Scientist: The target is a DUF2283 domain-containing protein from a Solirubrobacterales bacterium.

Target sequence: MSVTVADIEFAQHHYDDRGDVLYLSVDGYDGHAPSPHADATPEGHGIEWDDKWRVIAMTLVNFKWLIERDGELRITWPDGHVTRDEPFRVLAAAA

Starting binder: SKTYYAAMSKPESEASEDLAERVLEEVEEFVEENFDGENVKYSLMVLVGEAPEDENGNGYPINFILKAESEEVTDEIELFIQDILNQ

Computed backbone of the complex, before any changes:
Amino acid sequence: MSVTVADIEFAQHHYDDRGDVLYLSVDGYDGHAPSPHADATPEGHGIEWDDKWRVIAMTLVNFKWLIERDGELRITWPDGHVTRDEPFRVLAAAA
Amino acid sequence: SKTYYAAMSKPESEASEDLAERVLEEVEEFVEENFDGENVKYSLMVLVGEAPEDENGNGYPINFILKAESEEVTDEIELFIQDILNQ
Repeated sequence: MSVTVADIEFAQHHYDDRGDVLYLSVDGYDGHAPSPHADATPEGHGIEWDDKWRVIAMTLVNFKWLIERDGELRITWPDGHVTRDEPFRVLAAAA
Repeated sequence: SKTYYAAMSKPESEASEDLAERVLEEVEEFVEENFDGENVKYSLMVLVGEAPEDENGNGYPINFILKAESEEVTDEIELFIQDILNQ
């Protein structure tokens, strides 16, 4: 099932309940290859891009904990815009 | 490849940011010193953010994502990072 975040479609998602981390990746993502670009958000989440600066993966840390605390999951993108994404509450409930 | 580091939005401390930067720098040095440089490519993100606190008010705000083209390199770097974090 795909997940859309900030108009980006991620073909795959995986929640690791040991670490409370939600991993999102695009179709064709190679988890064994180093990503050409990566950065962290102020909230402590990770974003990975391909060599053309398209987003290819996200790592959402303390995923359920933050949603339970805040009622949403805030992501501050590198250009400064902020998303508060409703699909995450659905993903947290299903996990 | 490239070395990455994280910024913390709030609250824990500048010490957590400094530790994240130190991890990134020490891993780069470790790789240069302990591998011949042949086909050694890795990416490392150190993620610093708010975390749940235990009974004593301690949080664990630092996480990392490491990817390398070799399982051997990945395992060696992971062990090295764990040593840094357990100091």

Colleague: Every structure and binding verdict here is a prediction from a computed interface, not a measurement.

Scientist: Do L47I, V48L and E69Y weaken the binder? Its Leu47 packs against target Ala40, His45, Gly46 and Thr59, Val48 grazes target residues 42–44, and Glu69 rests on target Pro34.

Colleague: Yes, predicted binding is weaker, and no reliable pose emerges. Reshaping the strand's hydrophobic side chains may spoil the fit, though the added tyrosine could also be responsible.

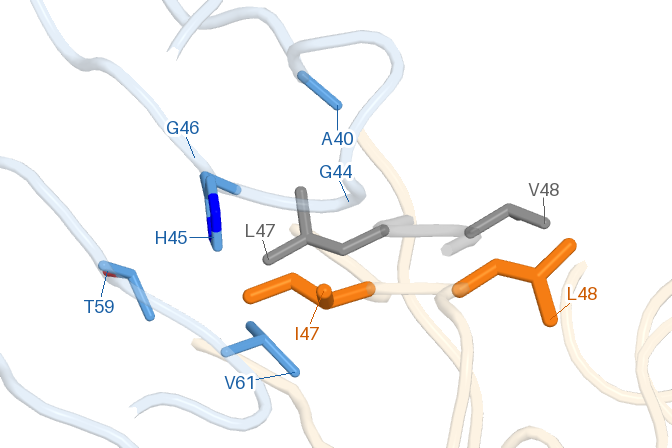
L47I and V48L near target Ala40, Gly44, His45 and Gly46, with old side chains gray, new ones orange and target residues blue. These views use one predicted model apiece and draw its polar contacts as dashes; only those that persist from model to model count as bonds in the text.

Scientist: Is the L24K, P61K variant stronger or weaker than the starting design? Neither old residue holds a steady target contact.

Colleague: Much stronger in the prediction, so it becomes the best design so far. Helical Lys24 stays off the target, and Lys61 only brushes target Gly19 and Asn62. Contacts explain little. Replacing proline restores a backbone NH and may improve that strand, but neither swap is isolated.

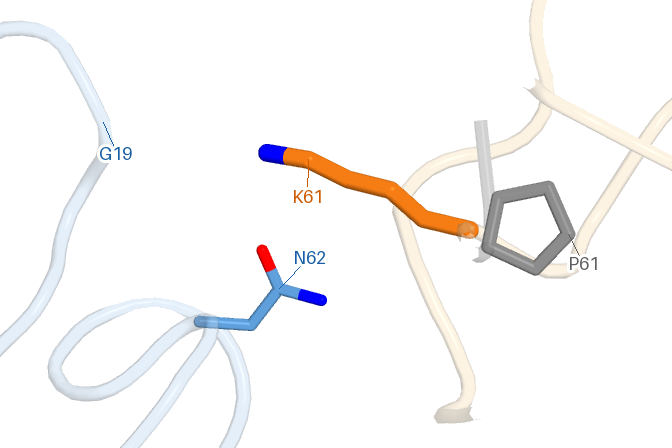
P61K beside target Gly19 and Asn62.

Scientist: Would M45L, P52F and Q82E strengthen the grip? Met45 packs against target Ala38, Gly46 and Glu48, Pro52 against target Trp65, and Gln82 has no steady contact.

Colleague: No, the modelled grip weakens. Leu45 gains target Asp39 and Ala40 but loses Glu48, while Phe52 and Glu82 make no lasting contact. Phenylalanine may fit poorly where the compact proline meets the tryptophan.

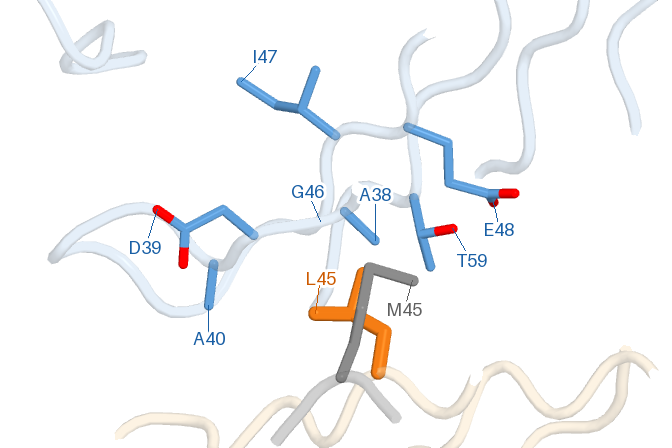
M45L among target Ala38, Asp39, Ala40, Gly46 and Glu48.

Scientist: Tighter, looser or the same with V48I, E50Q and P52A? Val48 makes a backbone hydrogen bond with target Gly44. Glu50 bonds through its backbone to target Asn62, salt-bridges Arg69 and, like Pro52, packs on Trp65.

Colleague: Much looser, as computed. Ala52 and Gln50 still touch the tryptophan, but the salt bridge becomes a hydrogen bond and Ile48 loses its backbone bond. Both losses plausibly matter.

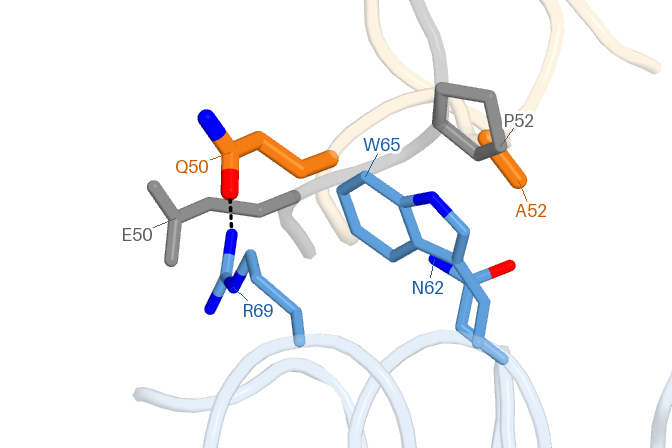
E50Q and P52A near target Asn62, Trp65 and Arg69.

Scientist: I wonder whether E50S and K67H weaken binding. Glu50 pairs with target Arg69, while Lys67 salt-bridges target Glu48, hydrogen-bonds to Tyr29 and packs on Pro34.

Colleague: Yes, predicted binding is far weaker. His67 hydrogen-bonds to target Tyr29 and the Gly31 backbone, and Ser50 keeps Asn62 and Trp65, but both salt bridges vanish. These shorter, largely neutral residues seem poor substitutes for charged ones.

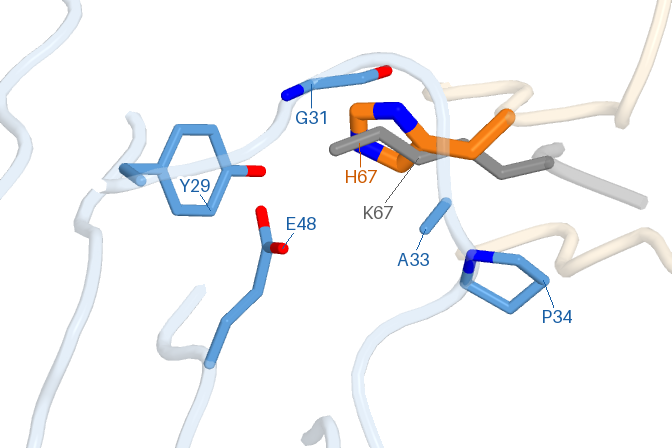
K67H near target Tyr29, Gly31, Pro34 and Glu48.

Scientist: Stronger or weaker with K41M, Y42V and P52Y? Lys41 and Tyr42 skim target Pro34, and Pro52 lies against target Trp65.

Colleague: Far weaker in the model. Met41 packs on Pro34 and Val42 still skims it, but Tyr52 loses Trp65, as phenylalanine did. Shrinking Tyr42 might also disturb the binder's fold.

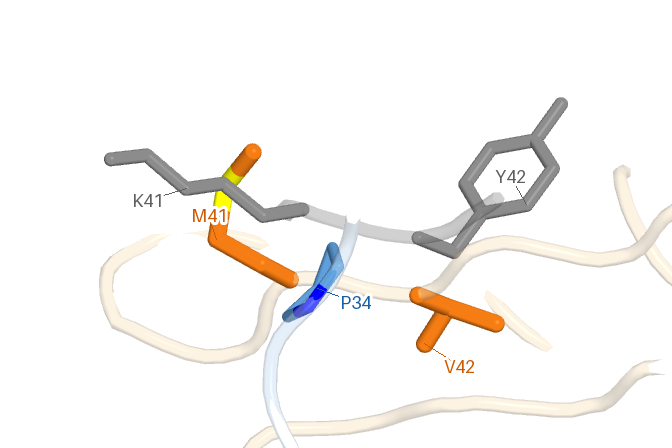
K41M and Y42V beside target Pro34.

Scientist: Would Y42F and P52T improve the grip? Those positions again meet target Pro34 and Trp65, respectively.

Colleague: No, the predicted grip weakens greatly. Phe42 still grazes Pro34, and Thr52 packs on Trp65 and target Asn62, so these contacts don't explain it. Perhaps proline's rigidity matters to this loop.

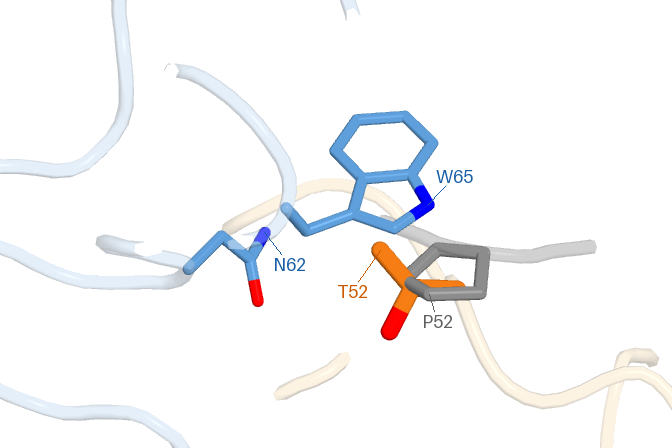
P52T beside target Asn62 and Trp65.

Scientist: What's the verdict on K61H, N63T and E69D? Lys61 brushes target Gly19 and Asn62, Asn63 target Val61, and Glu69 target Pro34.

Colleague: Predicted tighter, making this the best design so far. His61 just brushes Asn62, while Thr63 packs on Val61 and Asp69 on Pro34. Binder Thr3 gains target Tyr23 and His32, and binder Tyr5 gains Gly19, though Lys67 loses its bond to Tyr29. Threonine favors strands and offers valine a methyl group, which may help, but credit belongs to the set.

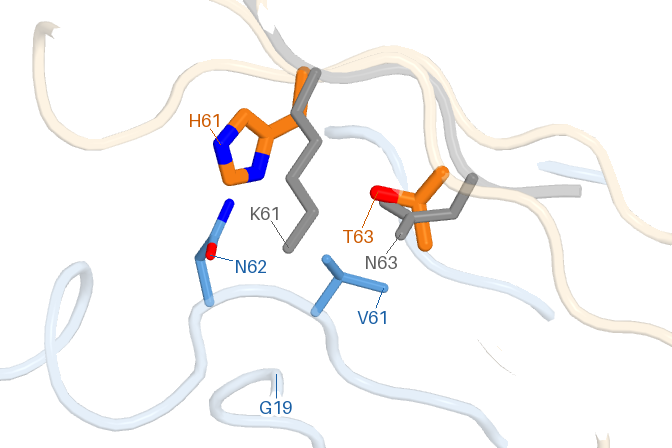
K61H and N63T near target Gly19, Val61 and Asn62.

Scientist: Do A7D and G59P make it a weaker binder? Neither Ala7, in a strand, nor Gly59, in a loop, steadily touches the target.

Colleague: Yes, weaker as modelled. Neither replacement makes steady contact, but binder Glu50 stops packing on target Trp65, and Thr3 loses its bond to target His32. Aspartate is a poor strand former and proline restricts loops, so the effect may be indirect.

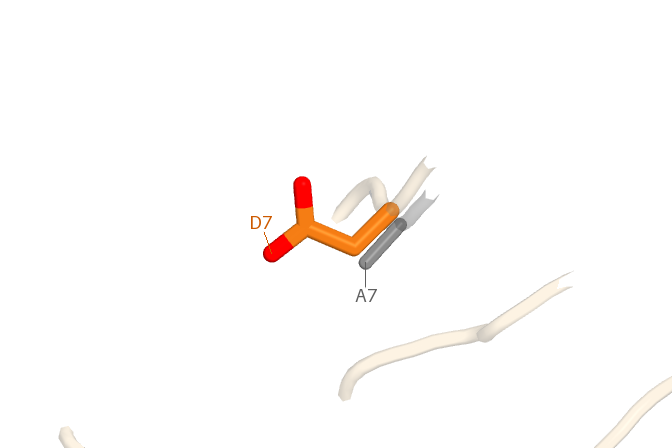
A7D, with no target residue close enough to draw.

Scientist: Is A7D, H61K, F64V stronger or weaker than the best design so far? Of these, only His61 reaches the target, grazing Asn62.

Colleague: Weaker, by prediction. Lys61 hydrogen-bonds to target Asn62 and the Gly19 backbone and packs on Val61, which binder Thr63 releases. Asp7 and Val64 stay clear. The lysine may simply trade one contact for another.

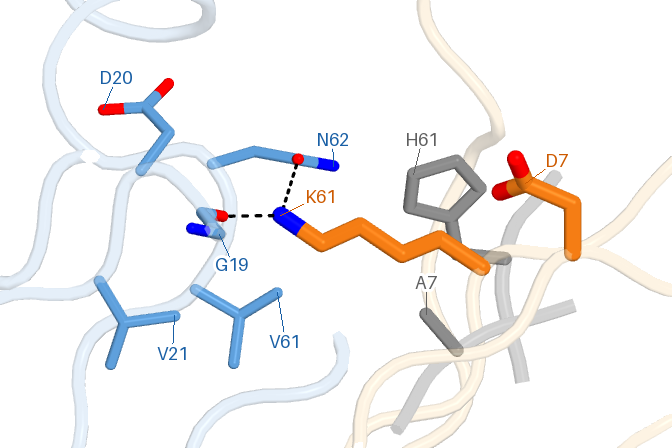
H61K and A7D, with target Gly19, Val61 and Asn62.

Scientist: Would K2Y and A51W strengthen binding? Lys2 lightly touches target His32, and Ala51 target Asn62 and Trp65.

Colleague: No, computed binding weakens. Tyr2 only grazes His32, and Trp51 finds no steady partner. Binder Ser1 and Thr3 lose His32, and Thr3 also loses target Tyr23. The added bulk may unsettle the first strand.

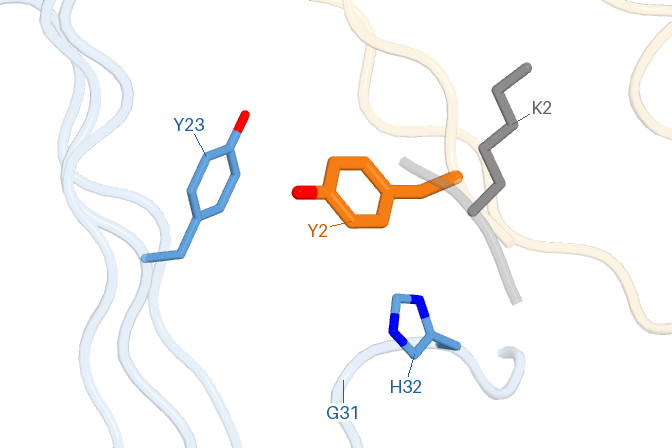
K2Y near target Tyr23, Gly31 and His32.

Scientist: Tighter, looser or unchanged with G59P, H61K and F64V? Again, only His61 touches the target, at Asn62.

Colleague: Looser in the prediction. Lys61 bonds to target Gly19 and Asn62, while Pro59 and Val64 stay away. Binder Thr3 and Lys67 lose hydrogen bonds to the target's Gly31–His32 loop, which may offset that gain.

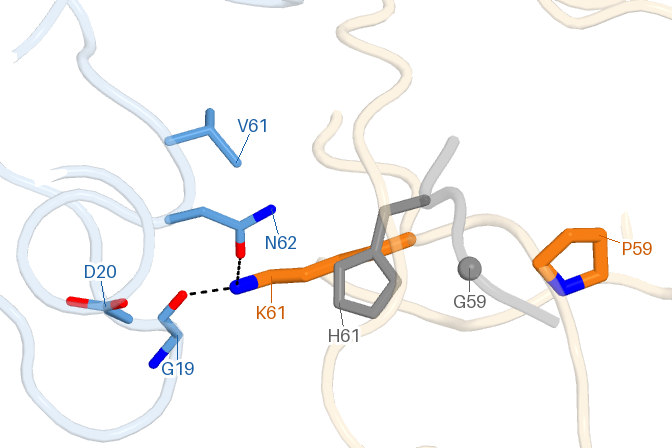
H61K and G59P, with target Gly19, Val61 and Asn62.

Scientist: Could you tell me whether H61K with T74V weakens binding? His61 skims target Asn62, and helical Thr74 has no steady contact.

Colleague: It does, in the model. Lys61 makes the same hydrogen bonds and Val74 stays off the target, but binder Ser1 loses target His32 and Tyr5 loses target Val21. Poorer packing along that strand may be the cost.

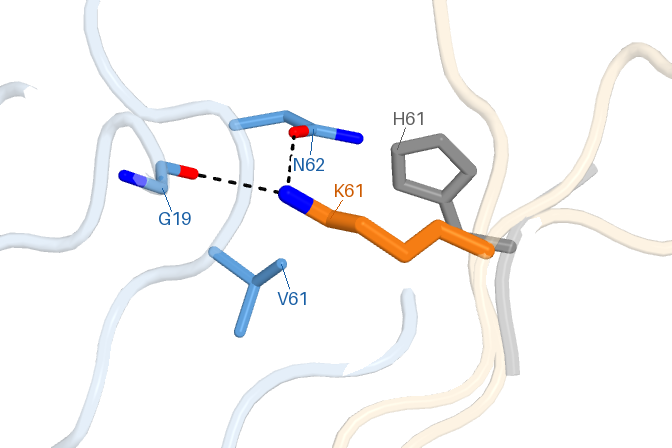
H61K near target Gly19, Val61 and Asn62.

Scientist: Which describes E50W with I65S, stronger or weaker? Glu50 meets target Asn62, Trp65 and Arg69, and Ile65 packs on target Tyr23 and Thr59.

Colleague: Far weaker by prediction, with no trustworthy pose. Tryptophan cannot form the salt bridge, and serine offers little hydrophobic surface, so either could be responsible.

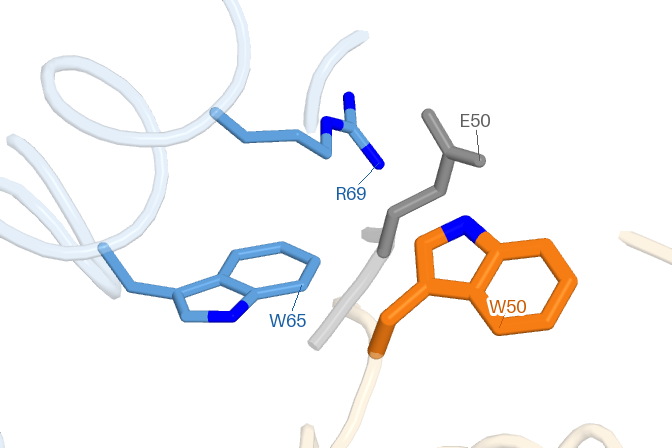
E50W laid onto the earlier design's pose, beside target Trp65 and Arg69.

Scientist: Would A7D and H61K alone tighten the grip? Ala7 sits off the interface, and His61 brushes target Asn62.

Colleague: No, the modelled grip is far weaker. Lys61 again bonds to target Gly19 and Asn62, and Asp7 stays clear. Binder Thr3, Leu47 and Asp69 lose target His32, Gly44 and Pro34, respectively. The contacts don't clearly explain why the drop is larger than with F64V included.

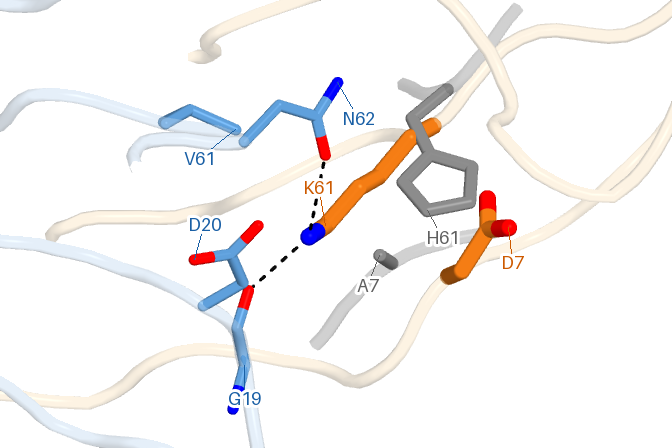
H61K and A7D, with target Gly19, Asp20, Val61 and Asn62.

Scientist: Your verdict on V48I and E50K? Val48 pairs its backbone with target Gly44, and Glu50 holds target Asn62, Trp65 and Arg69.

Colleague: Much looser, as predicted. Ile48 again loses the backbone bond, and Lys50 keeps only Asn62. A positive charge beside arginine is probably unfavorable.

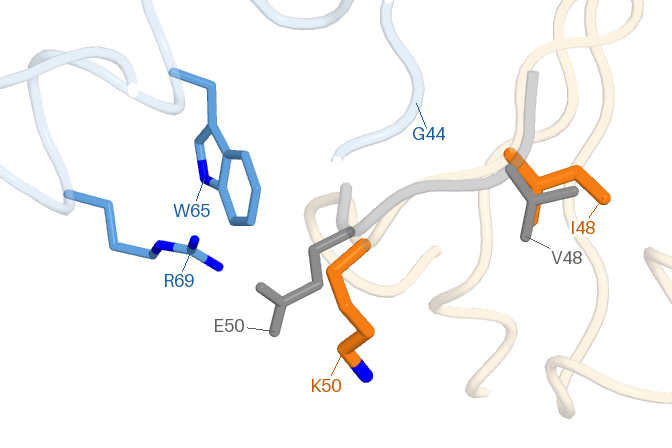
E50K and V48I near target Gly44, Trp65 and Arg69.

Scientist: Do G49T and K67T weaken the binder? Gly49 grazes target Glu43 and Gly44. Lys67 salt-bridges target Glu48, bonds to the Gly31 backbone and packs on His32 and Ala33.

Colleague: Yes, the computed loss is large. Thr49 makes only glancing contacts, and Thr67 packs only on target Pro34. Threonine likely lacks both the reach and the charge this site needs.

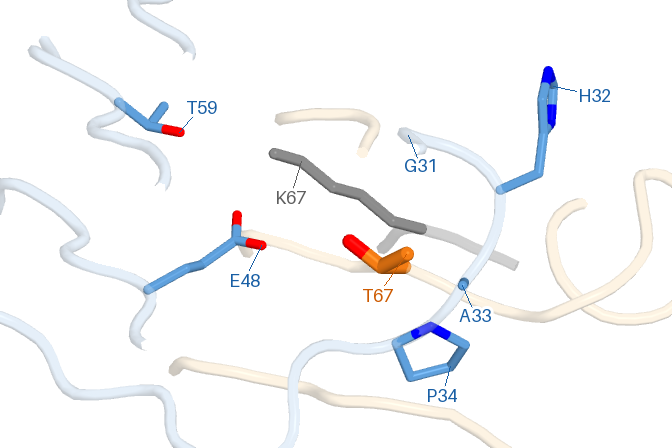
K67T near target Gly31, His32, Ala33, Pro34 and Glu48.

Scientist: Stronger or weaker with H61K, F64V and Q82A? His61 grazes target Asn62, and the others lack steady contacts.

Colleague: Predicted weaker. Lys61 bonds to target Gly19 and Asn62, Val64 and Ala82 stay clear, and binder Ser1 and Thr3 lose target His32. Every return to lysine loses some His32 contact, which hints that histidine suits this arrangement, though H61K never appears alone.

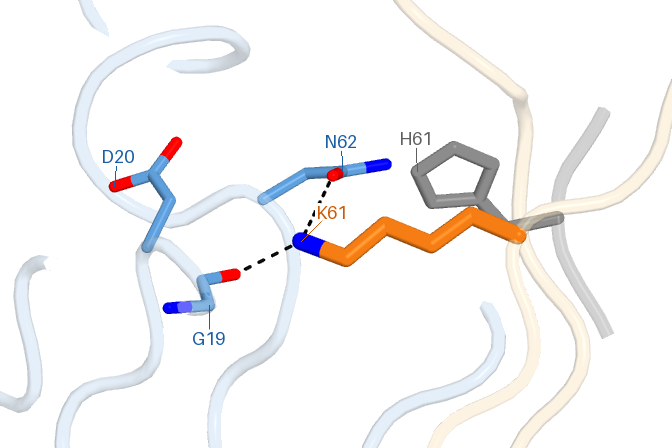
H61K near target Gly19, Asp20 and Asn62.

Scientist: Would S43P, A51D and A68F strengthen binding? Ser43 packs on target Pro34, Ala51 brushes target Asn62 and Trp65, and Ala68 brushes target His32 and Pro34.

Colleague: No, predicted binding weakens greatly. Pro43 keeps Pro34, but Asp51 and Phe68 lose touch, and binder Lys67 stops packing on target His32 and Ala33. A proline in one strand and extra bulk in another may distort the sheet.

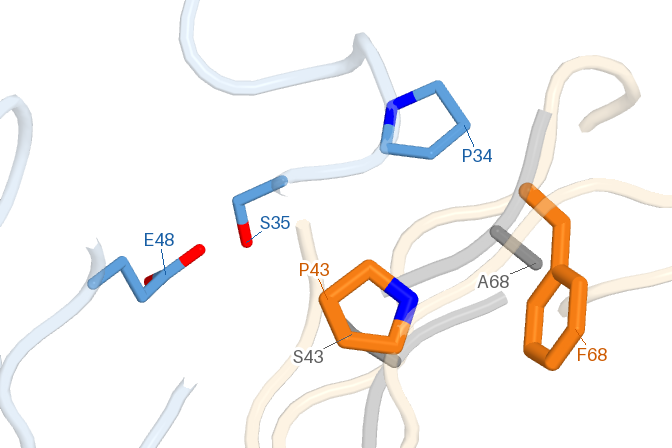
S43P and A68F near target Pro34, Ser35 and Glu48.

Scientist: Which design is best overall?

Colleague: The one carrying L24K, P61H, N63T and E69D. It has a confident modelled interface and is predicted to bind far better than the start.

Final binder: SKTYYAAMSKPESEASEDLAERVKEEVEEFVEENFDGENVKYSLMVLVGEAPEDENGNGYHITFILKADSEEVTDEIELFIQDILNQ

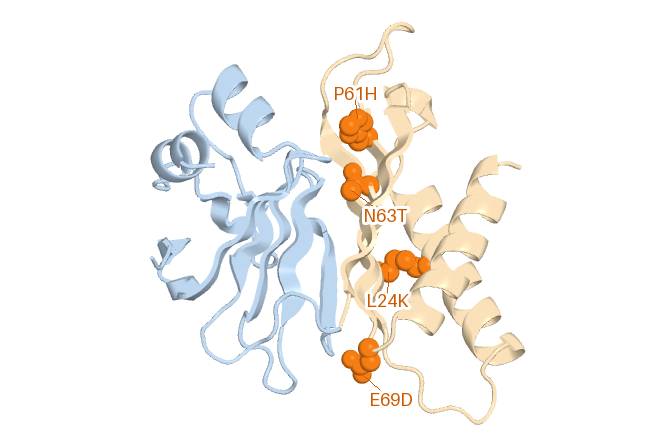
The final complex, with the target pale blue, the binder pale orange and side chains that differ from the start as orange spheres.

Scientist: So what does this target want?

Colleague: The predictions favor a strand with hydrophobic Met45 and Leu47 over target Ala38, Ala40 and Gly46, and Val48 pairing its backbone with target Gly44. They favor opposite charges on either side: binder Glu50 for target Arg69, and a long, positive Lys67 for target Glu48.

Around these, they favor compact Pro52 on target Trp65, Thr63 on target Val61, hydrophobic Ile65 on target Tyr23 and Thr59, and small, polar Ser43 and Asp69 on target Pro34. Binder Ser1, Thr3 and Tyr5 extend the interface to target His32, Tyr23, Gly19 and Val21.

They disfavor losing either salt bridge, enlarging Val48, placing aromatics at binder positions 51 or 52, and putting proline in strands. Lysine's extra hydrogen bonds at binder position 61 bring no predicted gain over histidine. Since all the swaps come in groups, these preferences for individual positions remain inferences.